# Fitting a minibinder to a bacterial alpha/beta hydrolase

A tryptophan sits near the start of the target chain, on a strand flanked by helices and loops rich in phenylalanine, leucine and arginine. The target is a bacterial alpha/beta hydrolase family protein, possibly just one domain of it, and the binder has 90 residues. All structures and outcomes here are computed, and none has been checked by experiment.

Target: MWLAGFSFGSYISIAHARQLDAAALISVAPPVGRWPFDALALPGCPWLVVQGENDEVVDPQAVFDFVERLESKPVLIRMPDTGHFFHRRLMDLRGAVRHAIRGWLPPPREVT

Starting binder: RSILDAPLPLPPPPAGERRRVRRVGDAVVIDYESPADGRRLRVEVIPLPGAPPLSPRDARRVELLIFLLAAAFRDGPSPPGEERRFAFFF

Predicted structure:
Amino acid sequence: MWLAGFSFGSYISIAHARQLDAAALISVAPPVGRWPFDALALPGCPWLVVQGENDEVVDPQAVFDFVERLESKPVLIRMPDTGHFFHRRLMDLRGAVRHAIRGWLPPPREVT
Amino acid sequence: RSILDAPLPLPPPPAGERRRVRRVGDAVVIDYESPADGRRLRVEVIPLPGAPPLSPRDARRVELLIFLLAAAFRDGPSPPGEERRFAFFF
């Protein structure tokens, strides 16, 4: 099962990823400065973090510094000109996520 | 307005795919099925009672975000006959 979370949901999904045996994890706009992300048991699966650079709710630098401190780093997507709710950027978000996870999907059926 | 009270407009599924939407407690479960190649996807959208409250405008933006992420998983490659599961917390 793949897990994802938005904002507070990203904190909860990271915290439970190992218990739920997640095959992949996607964290969107994680509120690093608001909840104790450094205390979390980290996922043992492929992990994507997506953060807008103009987020008005979550300090983007706190997210980037958190990712940098990790020994096993997630893929990090920094979206320029993007706020917390990805207003007018949702198709860019979809495209970036789809591209980043492409190598995580099972290979297509062999064509004969 | 709650994401659970009405479905948001979603991109239409590819031709021949079926979509079912149902409520299970506070969660919404969306099942996609392609009979032609046996691809199946289950999306579970799970609201968190501890989440900070959202304005109606921001709640709609989160709803759109969830459905677009689900579409990204649906449109990706998957093995035939295998059920893929995606749980989204918000």
């Amino acid at each position: 099962m793949w897990l994802a979370g938005f904002s507070f949901g990203s904190y909860i999904s990271i915290a439970h990823a190992r218990q739920l045996d997640a095959a992949a994890l996607i964290s969107v706009a994680p509120p690093v400065g608001r909840w104790p992300f450094d205390a979390l048991a980290l996922p043992g699966c492929p992990w994507l973090v997506v953060q807008g650079e103009n987020d008005e709710v979550v300090d983007p630098q706190a997210v980037f510094d958190f990712v940098e401190r990790l020994e096993s780093k997630p893929v990090l997507i920094r979206m320029p000109d993007t706020g917390h709710f990805f207003h007018r950027r949702l198709m860019d978000l979809r495209g970036a996520v789809r591209h980043a996870i492409r190598g995580w999907l099972p290979p297509p059926r062999e064509v004969t | 307005r709650s994401i659970l009270d009405a479905p948001l407009p979603l991109p239409p599924p590819p031709a021949g795919e079926r979509r079912r939407v149902r409520r299970v407690g506070d969660a919404v479960v969306i099942d996609y099925e392609s009979p032609a190649d046996g691809r199946r996807l289950r999306v579970e959208v799970i609201p968190l009672p501890g989440a900070p409250p959202l304005s109606p405008r921001d709640a709609r933006r989160v709803e759109l975000l969830i459905f677009l992420l689900a579409a990204a998983f649906r449109d990706g490659p998957s093995p035939p006959g295998e059920e893929r599961r995606f749980a989204f917390f918000f």

The binder lays a helix against the target's nonpolar side chains and pairs its last strand with the target strand carrying Trp2. Each trial alters the baseline, the best binder so far, which changes only where stated.

## Trial 1: D75E

Problem: Binder Asp75, in the helix, forms a salt bridge with target Arg94 and packs against Arg98. Say we engineer D75E. Predicted gain, loss, or no real change in binding?

Solution: No real change. Glu75 keeps the bridge but loses the Arg98 packing. Either acid apparently reaches Arg94.

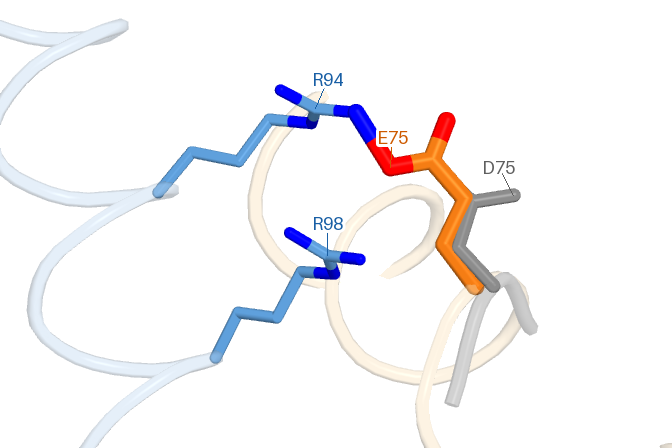
D75E beside target Arg94 and Arg98, with the old side chain gray, the new one orange and target residues blue. Dashes in these pictures mark polar contacts in a single prediction; some don't hold up in repeat predictions, and the text doesn't count them.

## Trial 2: A72G and F88Y

Problem: Binder Ala72, in the helix, touches target Arg98, while strand residue Phe88 rests on target Ala4 and Phe6. With A72G and F88Y, would the modelled binder lose grip?

Solution: Yes, its predicted grip loosens sharply, and no reliable pose emerges. Glycine may destabilize the helix, or tyrosine's hydroxyl may suit its nonpolar surroundings poorly.

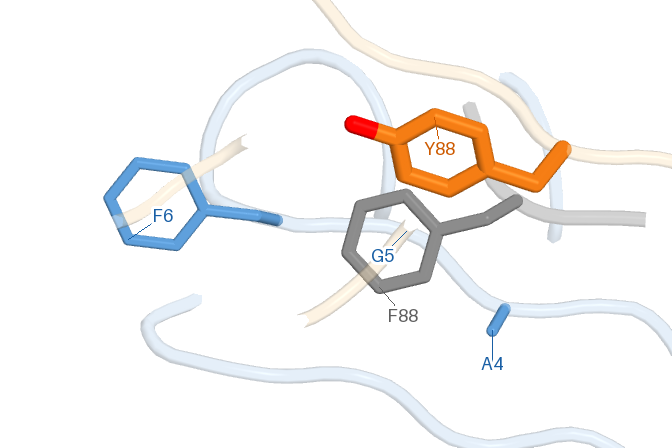
F88Y with target Ala4, Gly5 and Phe6.

## Trial 3: A72S and F86E

Problem: Binder Ala72 meets target Arg98, and the binder's strand residue Phe86 covers target Trp2 and Ala4. Is predicted binding worse or better with A72S and F86E?

Solution: Much worse, with no trustworthy placement. A charge on this nonpolar patch is probably costly, though serine may contribute.

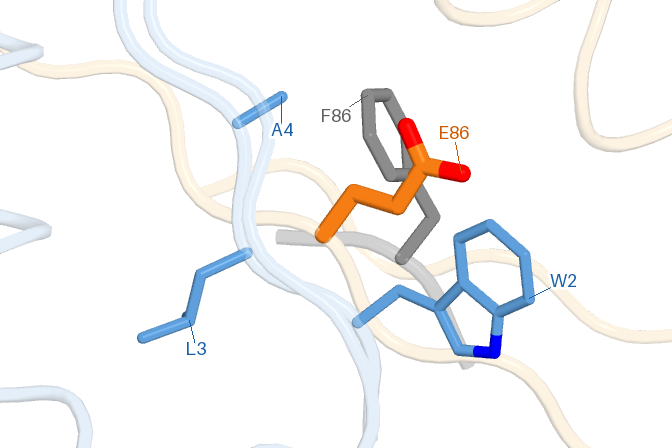
F86E with target Trp2, Leu3 and Ala4.

## Trial 4: A72Y and P77L

Problem: Binder Ala72 touches target Arg98, and Pro77, in the following loop, touches target Leu105. Say we introduce A72Y and P77L. Computed gain, loss, or no real change?

Solution: A large loss, leaving the pose uncertain. Tyrosine could crowd the helix contact, while leucine could free a loop that proline restrains.

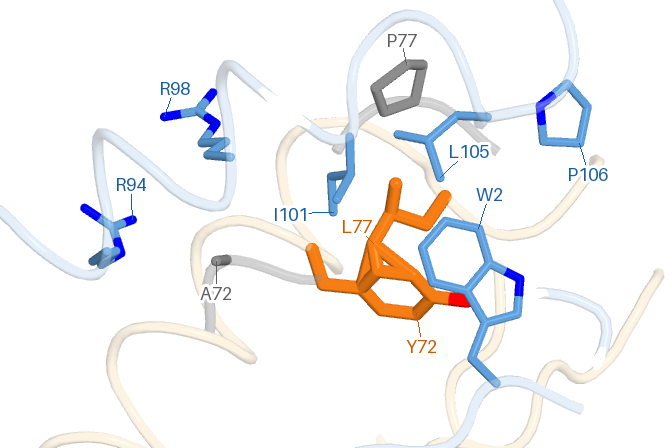
A72Y and P77L laid onto the earlier pose, near target Trp2, Arg98 and Leu105.

## Trial 5: A87P and F90K

Problem: Binder Ala87 makes backbone hydrogen bonds with target Trp2 and Ala4, while the terminal Phe90 grazes target Phe6 and Gly9. Would A87P with F90K loosen the predicted grip?

Solution: Yes, greatly, and no convincing complex forms. Proline lacks the amide hydrogen needed for strand pairing, making it the likelier cause, although lysine is not tested separately.

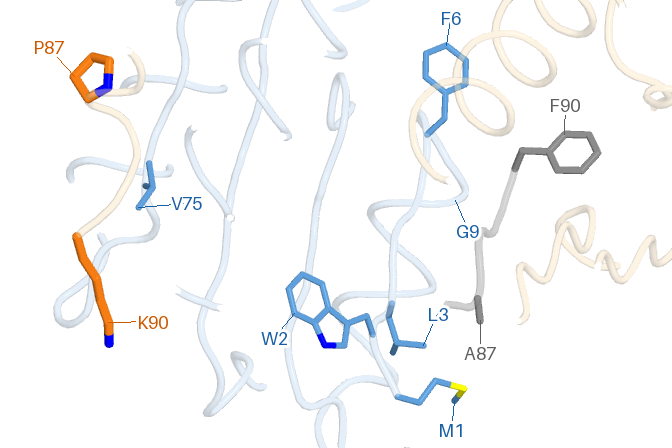
A87P and F90K laid onto the earlier pose, near target Trp2, Leu3, Phe6 and Gly9.

## Trial 6: A72I

Problem: Binder Ala72 offers only a methyl group to target Arg98. Is modelled binding worse or better with A72I alone?

Solution: Worse, and the pose is unreliable. A branched side chain probably fits badly where the helix approaches the target so closely.

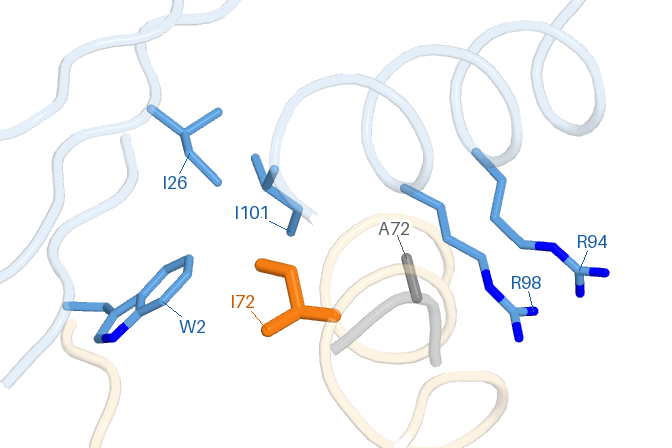
A72I among target Trp2, Ile26, Arg94, Arg98 and Ile101.

## Trial 7: F86L

Problem: Binder Phe86 lies against target Trp2 and Ala4. Say we make the substitution F86L. Predicted gain, loss, or no real change?

Solution: Gain. Leu86 keeps both contacts and adds target Leu3, while binder Ala87 picks up target Met1. A smaller, still nonpolar side chain seems to let the strands settle together. F86L joins the baseline.

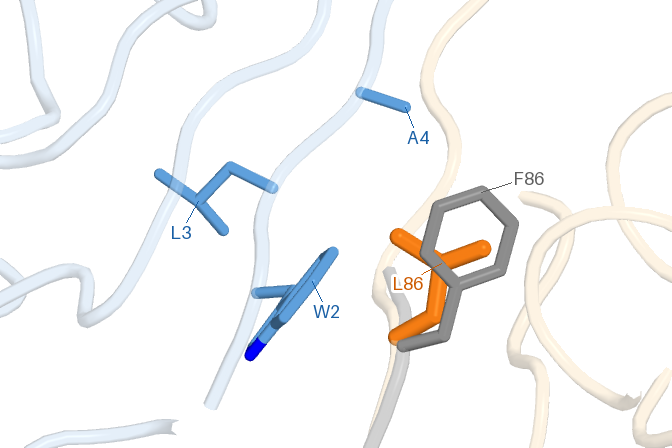
F86L with target Trp2, Leu3 and Ala4.

## Trial 8: L86K and F89H

Problem: Binder Leu86 touches target Trp2, Leu3 and Ala4. Binder Phe89 pairs its backbone with target Ala4 and Phe6 and covers Gly9. With L86K and F89H, is the binder expected to lose grip?

Solution: Yes, severely, with no dependable pose. Both substitutions put polar groups into nonpolar contacts, so either could be responsible.

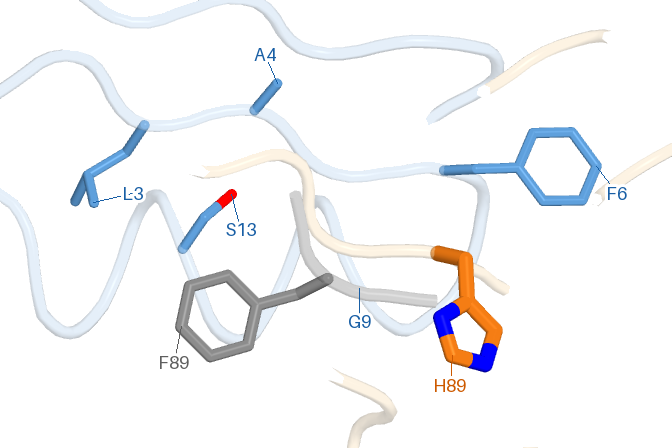
F89H laid onto the earlier pose, near target Leu3, Ala4, Phe6, Gly9 and Ser13.

## Trial 9: P77V and F89I

Problem: In this baseline, binder Pro77 touches target Arg102, Trp104 and Leu105, and binder Phe89 covers target Gly9. Is computed binding worse or better with P77V and F89I?

Solution: Much worse. Val77 retains only Leu105, while Ile89 keeps the backbone pairing and Gly9 contact and adds target Ser13. Lost loop packing may matter, but so may the missing aromatic ring.

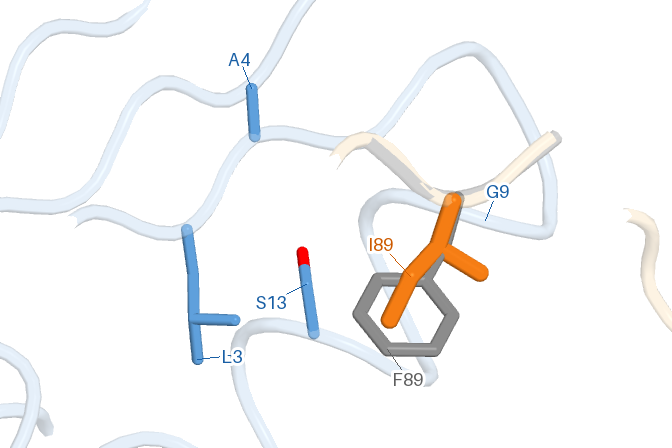
F89I with target Leu3, Ala4, Gly9 and Ser13.

## Trial 10: A72Y

Problem: Binder Ala72 now nestles against target Arg94, Val97 and Arg98. Say we engineer A72Y alone. Predicted gain, loss, or no real change?

Solution: A large loss. Tyr72 meets target Trp2 and Leu105 instead. Binder Phe89 gains target Ile12, but binder Leu65, Leu69 and Ala87 lose target Phe86, Val97 and Met1, respectively. As with isoleucine, the extra bulk seems not to fit, here apparently displacing the helix.

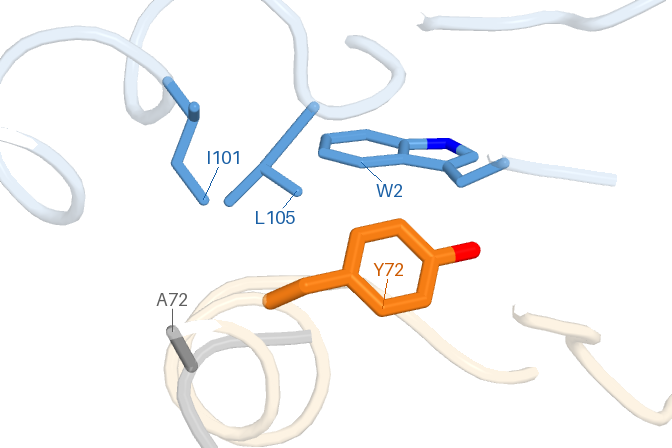
A72Y with the old binder laid onto the new pose, near target Trp2, Ile101 and Leu105.

## Trial 11: P77I and F88R

Problem: Binder Pro77 contacts target Arg102, Trp104 and Leu105, and binder Phe88 spans target Ala4, Gly5 and Phe6. Would P77I with F88R loosen the modelled grip?

Solution: Yes, drastically, and the binder finds no credible position. Arginine brings charge to an uncharged surface, and losing proline may compound the damage.

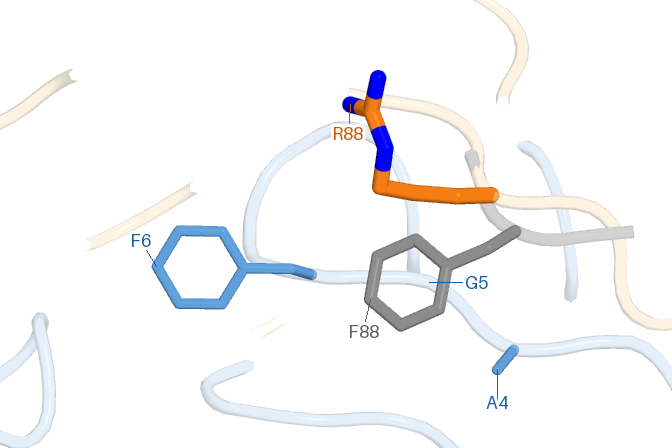
F88R with target Ala4, Gly5 and Phe6.

## Trial 12: R74D and E82Q

Problem: Binder Arg74 sits near the like-charged target Arg94, while the binder's loop residue Glu82 forms a salt bridge with target Arg109. Is predicted binding worse or better with R74D and E82Q?

Solution: Much worse. Neither new residue holds a lasting contact. Binder Asp75 also loses its bridge to Arg94, and binder Phe88 leaves target Gly5. Placing two acids side by side may unsettle the helix end, outweighing any relief from repulsion.

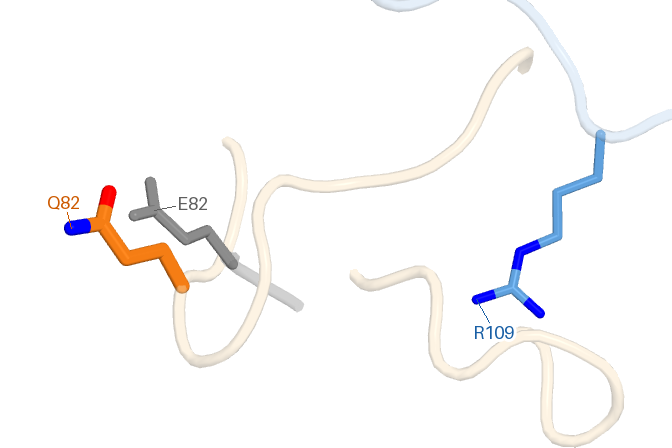
E82Q with target Arg109.

## Trial 13: L68Q and A87V

Problem: Binder Leu68, in the helix, touches target Leu90, Met91 and Arg94. Binder Ala87 touches target Met1 and pairs with Trp2 and Ala4. Say we introduce L68Q and A87V. Computed gain, loss, or no real change?

Solution: Gain. Gln68 gives up only Met91. Val87 keeps its contacts and adds target Leu3, which binder Phe89 now reaches too. Valine favors strands, and glutamine may suit the edge beside Arg94, but their effects cannot be separated. Both enter the baseline.

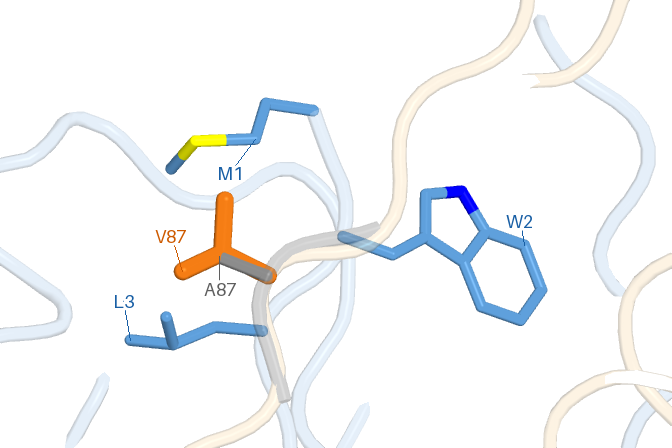
A87V with target Met1, Trp2 and Leu3.

## Trial 14: D58P and L65F

Problem: In the binder helix, Asp58 touches target Phe85, and Leu65 sits among target Phe6, Phe86, Leu90 and Leu93. With D58P and L65F, would the predicted grip loosen?

Solution: Yes, greatly. Phe65 keeps the same neighbors, but Pro58 and binder Arg61 lose Phe85. The binder's Glu82 bridge and Phe89 contact with target Leu3 also vanish. Proline may distort the helix, or the larger ring may push it outward.

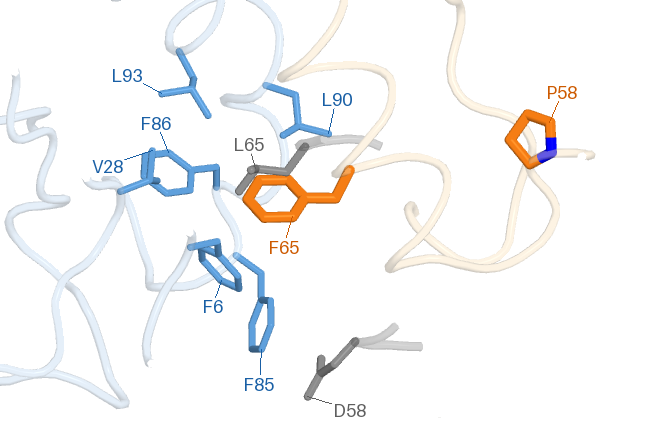
L65F and D58P with target Phe6, Phe85, Phe86, Leu90 and Leu93.

## Trial 15: L86Q

Problem: Binder Leu86 rests on target Trp2 and Leu3. Is modelled binding worse or better with L86Q?

Solution: Much worse. Gln86 still touches Trp2 and hydrogen-bonds to its backbone, but loses Leu3, and the binder's Glu82 bridge disappears. One hydrogen bond apparently cannot replace nonpolar packing, consistent with the glutamate and lysine variants here.

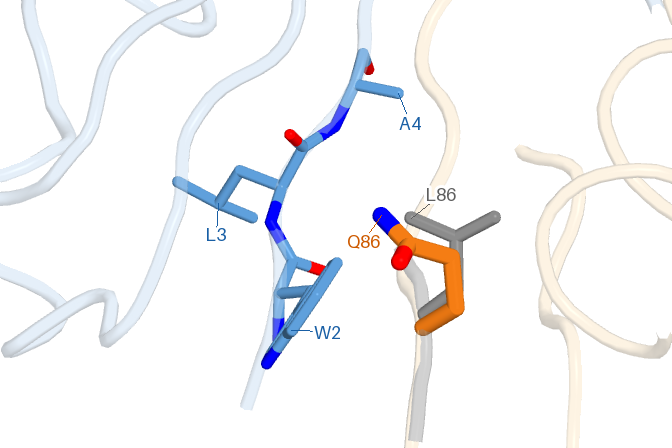
L86Q with target Trp2, Leu3 and Ala4.

## Trial 16: D58E and P77L

Problem: Binder Asp58 touches target Phe85, and binder Pro77 currently touches target Leu105. Say we engineer D58E and P77L. Predicted gain, loss, or no real change?

Solution: Loss. Glu58 keeps Phe85, whereas Leu77 only brushes Leu105. Proline may shape this loop, although it is never replaced alone.

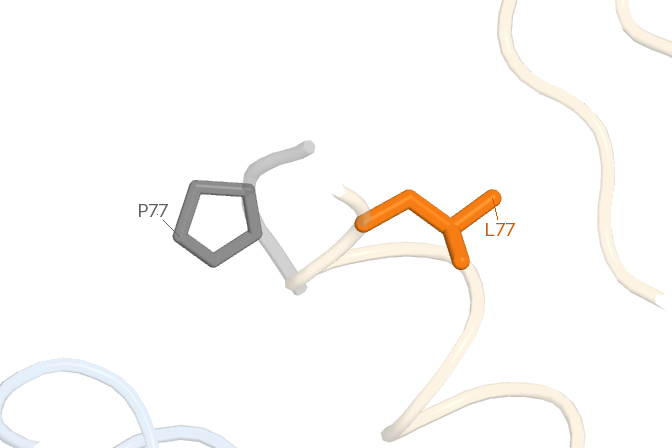
P77L, with the old binder laid onto the new pose and no target residue close enough to draw.

## Trial 17: P52L and E82S

Problem: In the binder's loops, Pro52 touches target Trp35, and Glu82 packs and forms a salt bridge with target Arg109. Would P52L with E82S loosen the computed grip?

Solution: No, it stays about the same. Leu52 merely skims target Arg34, Ser82 has no persistent partner, and binder Phe89 loses target Leu3. These contacts appear dispensable.

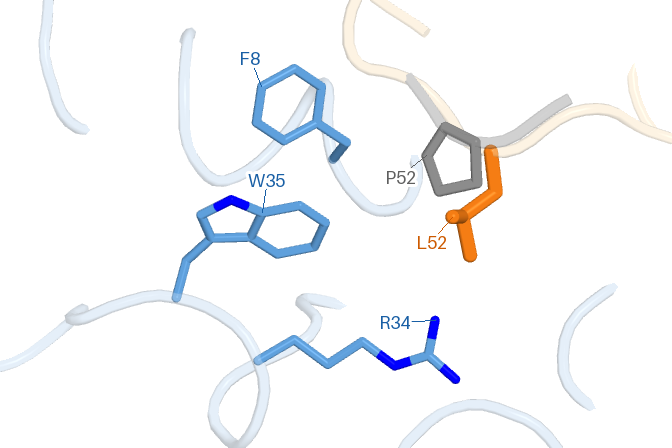
P52L with target Phe8, Arg34 and Trp35.

## Trial 18: L54I and R84E

Problem: The binder's loop residue Leu54 packs against target Phe85, and its strand residue Arg84 grazes target Trp2. Is predicted binding worse or better with L54I and R84E?

Solution: Worse. Ile54 scarcely reaches Phe85, Glu84 only brushes target Trp2 and Pro106, and the binder's Glu82 bridge goes. Since that bridge seems expendable, weaker packing or the charge reversal is the likelier cause.

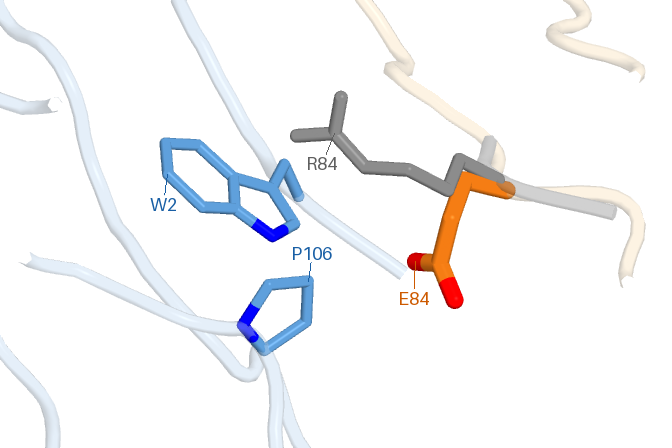
R84E with target Trp2 and Pro106.

## Trial 19: F73L and D75E

Problem: The binder's helix residue Phe73 touches target Trp2, while binder Asp75 bridges to target Arg94 and packs against Arg98. Say we make F73L and D75E. Predicted gain, loss, or no real change?

Solution: Gain. Leu73 touches both Trp2 and target Ile101, and Glu75 bridges to both arginines. Binder Gln68 hydrogen-bonds to Arg94, binder Arg84 packs on Trp2, and binder Leu69 trades target Leu93 for Ile26, though the Glu82 bridge is lost. D75E alone changes little on the starting binder, so leucine may reseat the helix and let glutamate reach both charges. Both substitutions are kept.

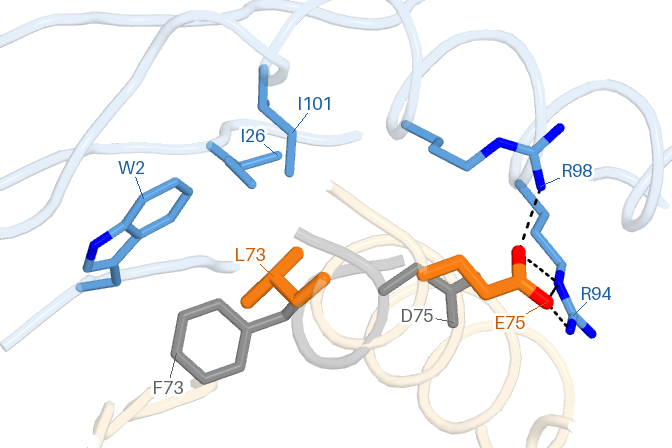
F73L and D75E with target Trp2, Ile26, Arg94, Arg98 and Ile101.

## What the target wants

The best design carries L68Q, F73L, D75E, F86L and A87V. Its modelled interface is confident, and its predicted binding is far better than the starting binder's.

Final binder: RSILDAPLPLPPPPAGERRRVRRVGDAVVIDYESPADGRRLRVEVIPLPGAPPLSPRDARRVELLIFQLAAALREGPSPPGEERRLVFFF

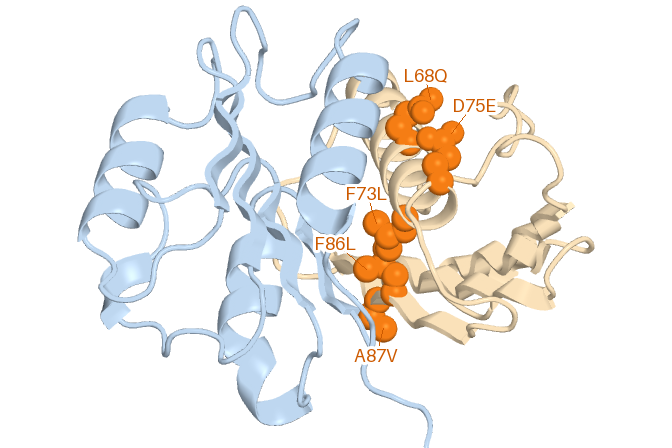
The final complex, with the target pale blue, the binder pale orange and side chains that differ from the start as orange spheres.

The predictions favor a binder strand that pairs with target Trp2, Ala4 and Phe6 and covers that stretch with nonpolar side chains: leucine at 86, valine at 87 and phenylalanines at 88 and 89. The evidence is clearest at 86, where leucine beats both phenylalanine and glutamine.

In the binder helix, they favor leucines at 65, 69 and 73 against the target's nonpolar surface, a small alanine at 72, and Gln68 and Glu75 facing the target's arginines. Binder Leu54, Asp58, Arg61 and Val62 surround target Phe85, and Pro77 is worth retaining, while loop positions 52 and 82 look tolerant.

The models argue against bulk at binder position 72 and polarity at 86. More tentatively, because the evidence comes from paired substitutions, they disfavor polar groups at 88 and 89, acids at 74 and 84, and new prolines in the contacting helix or strand.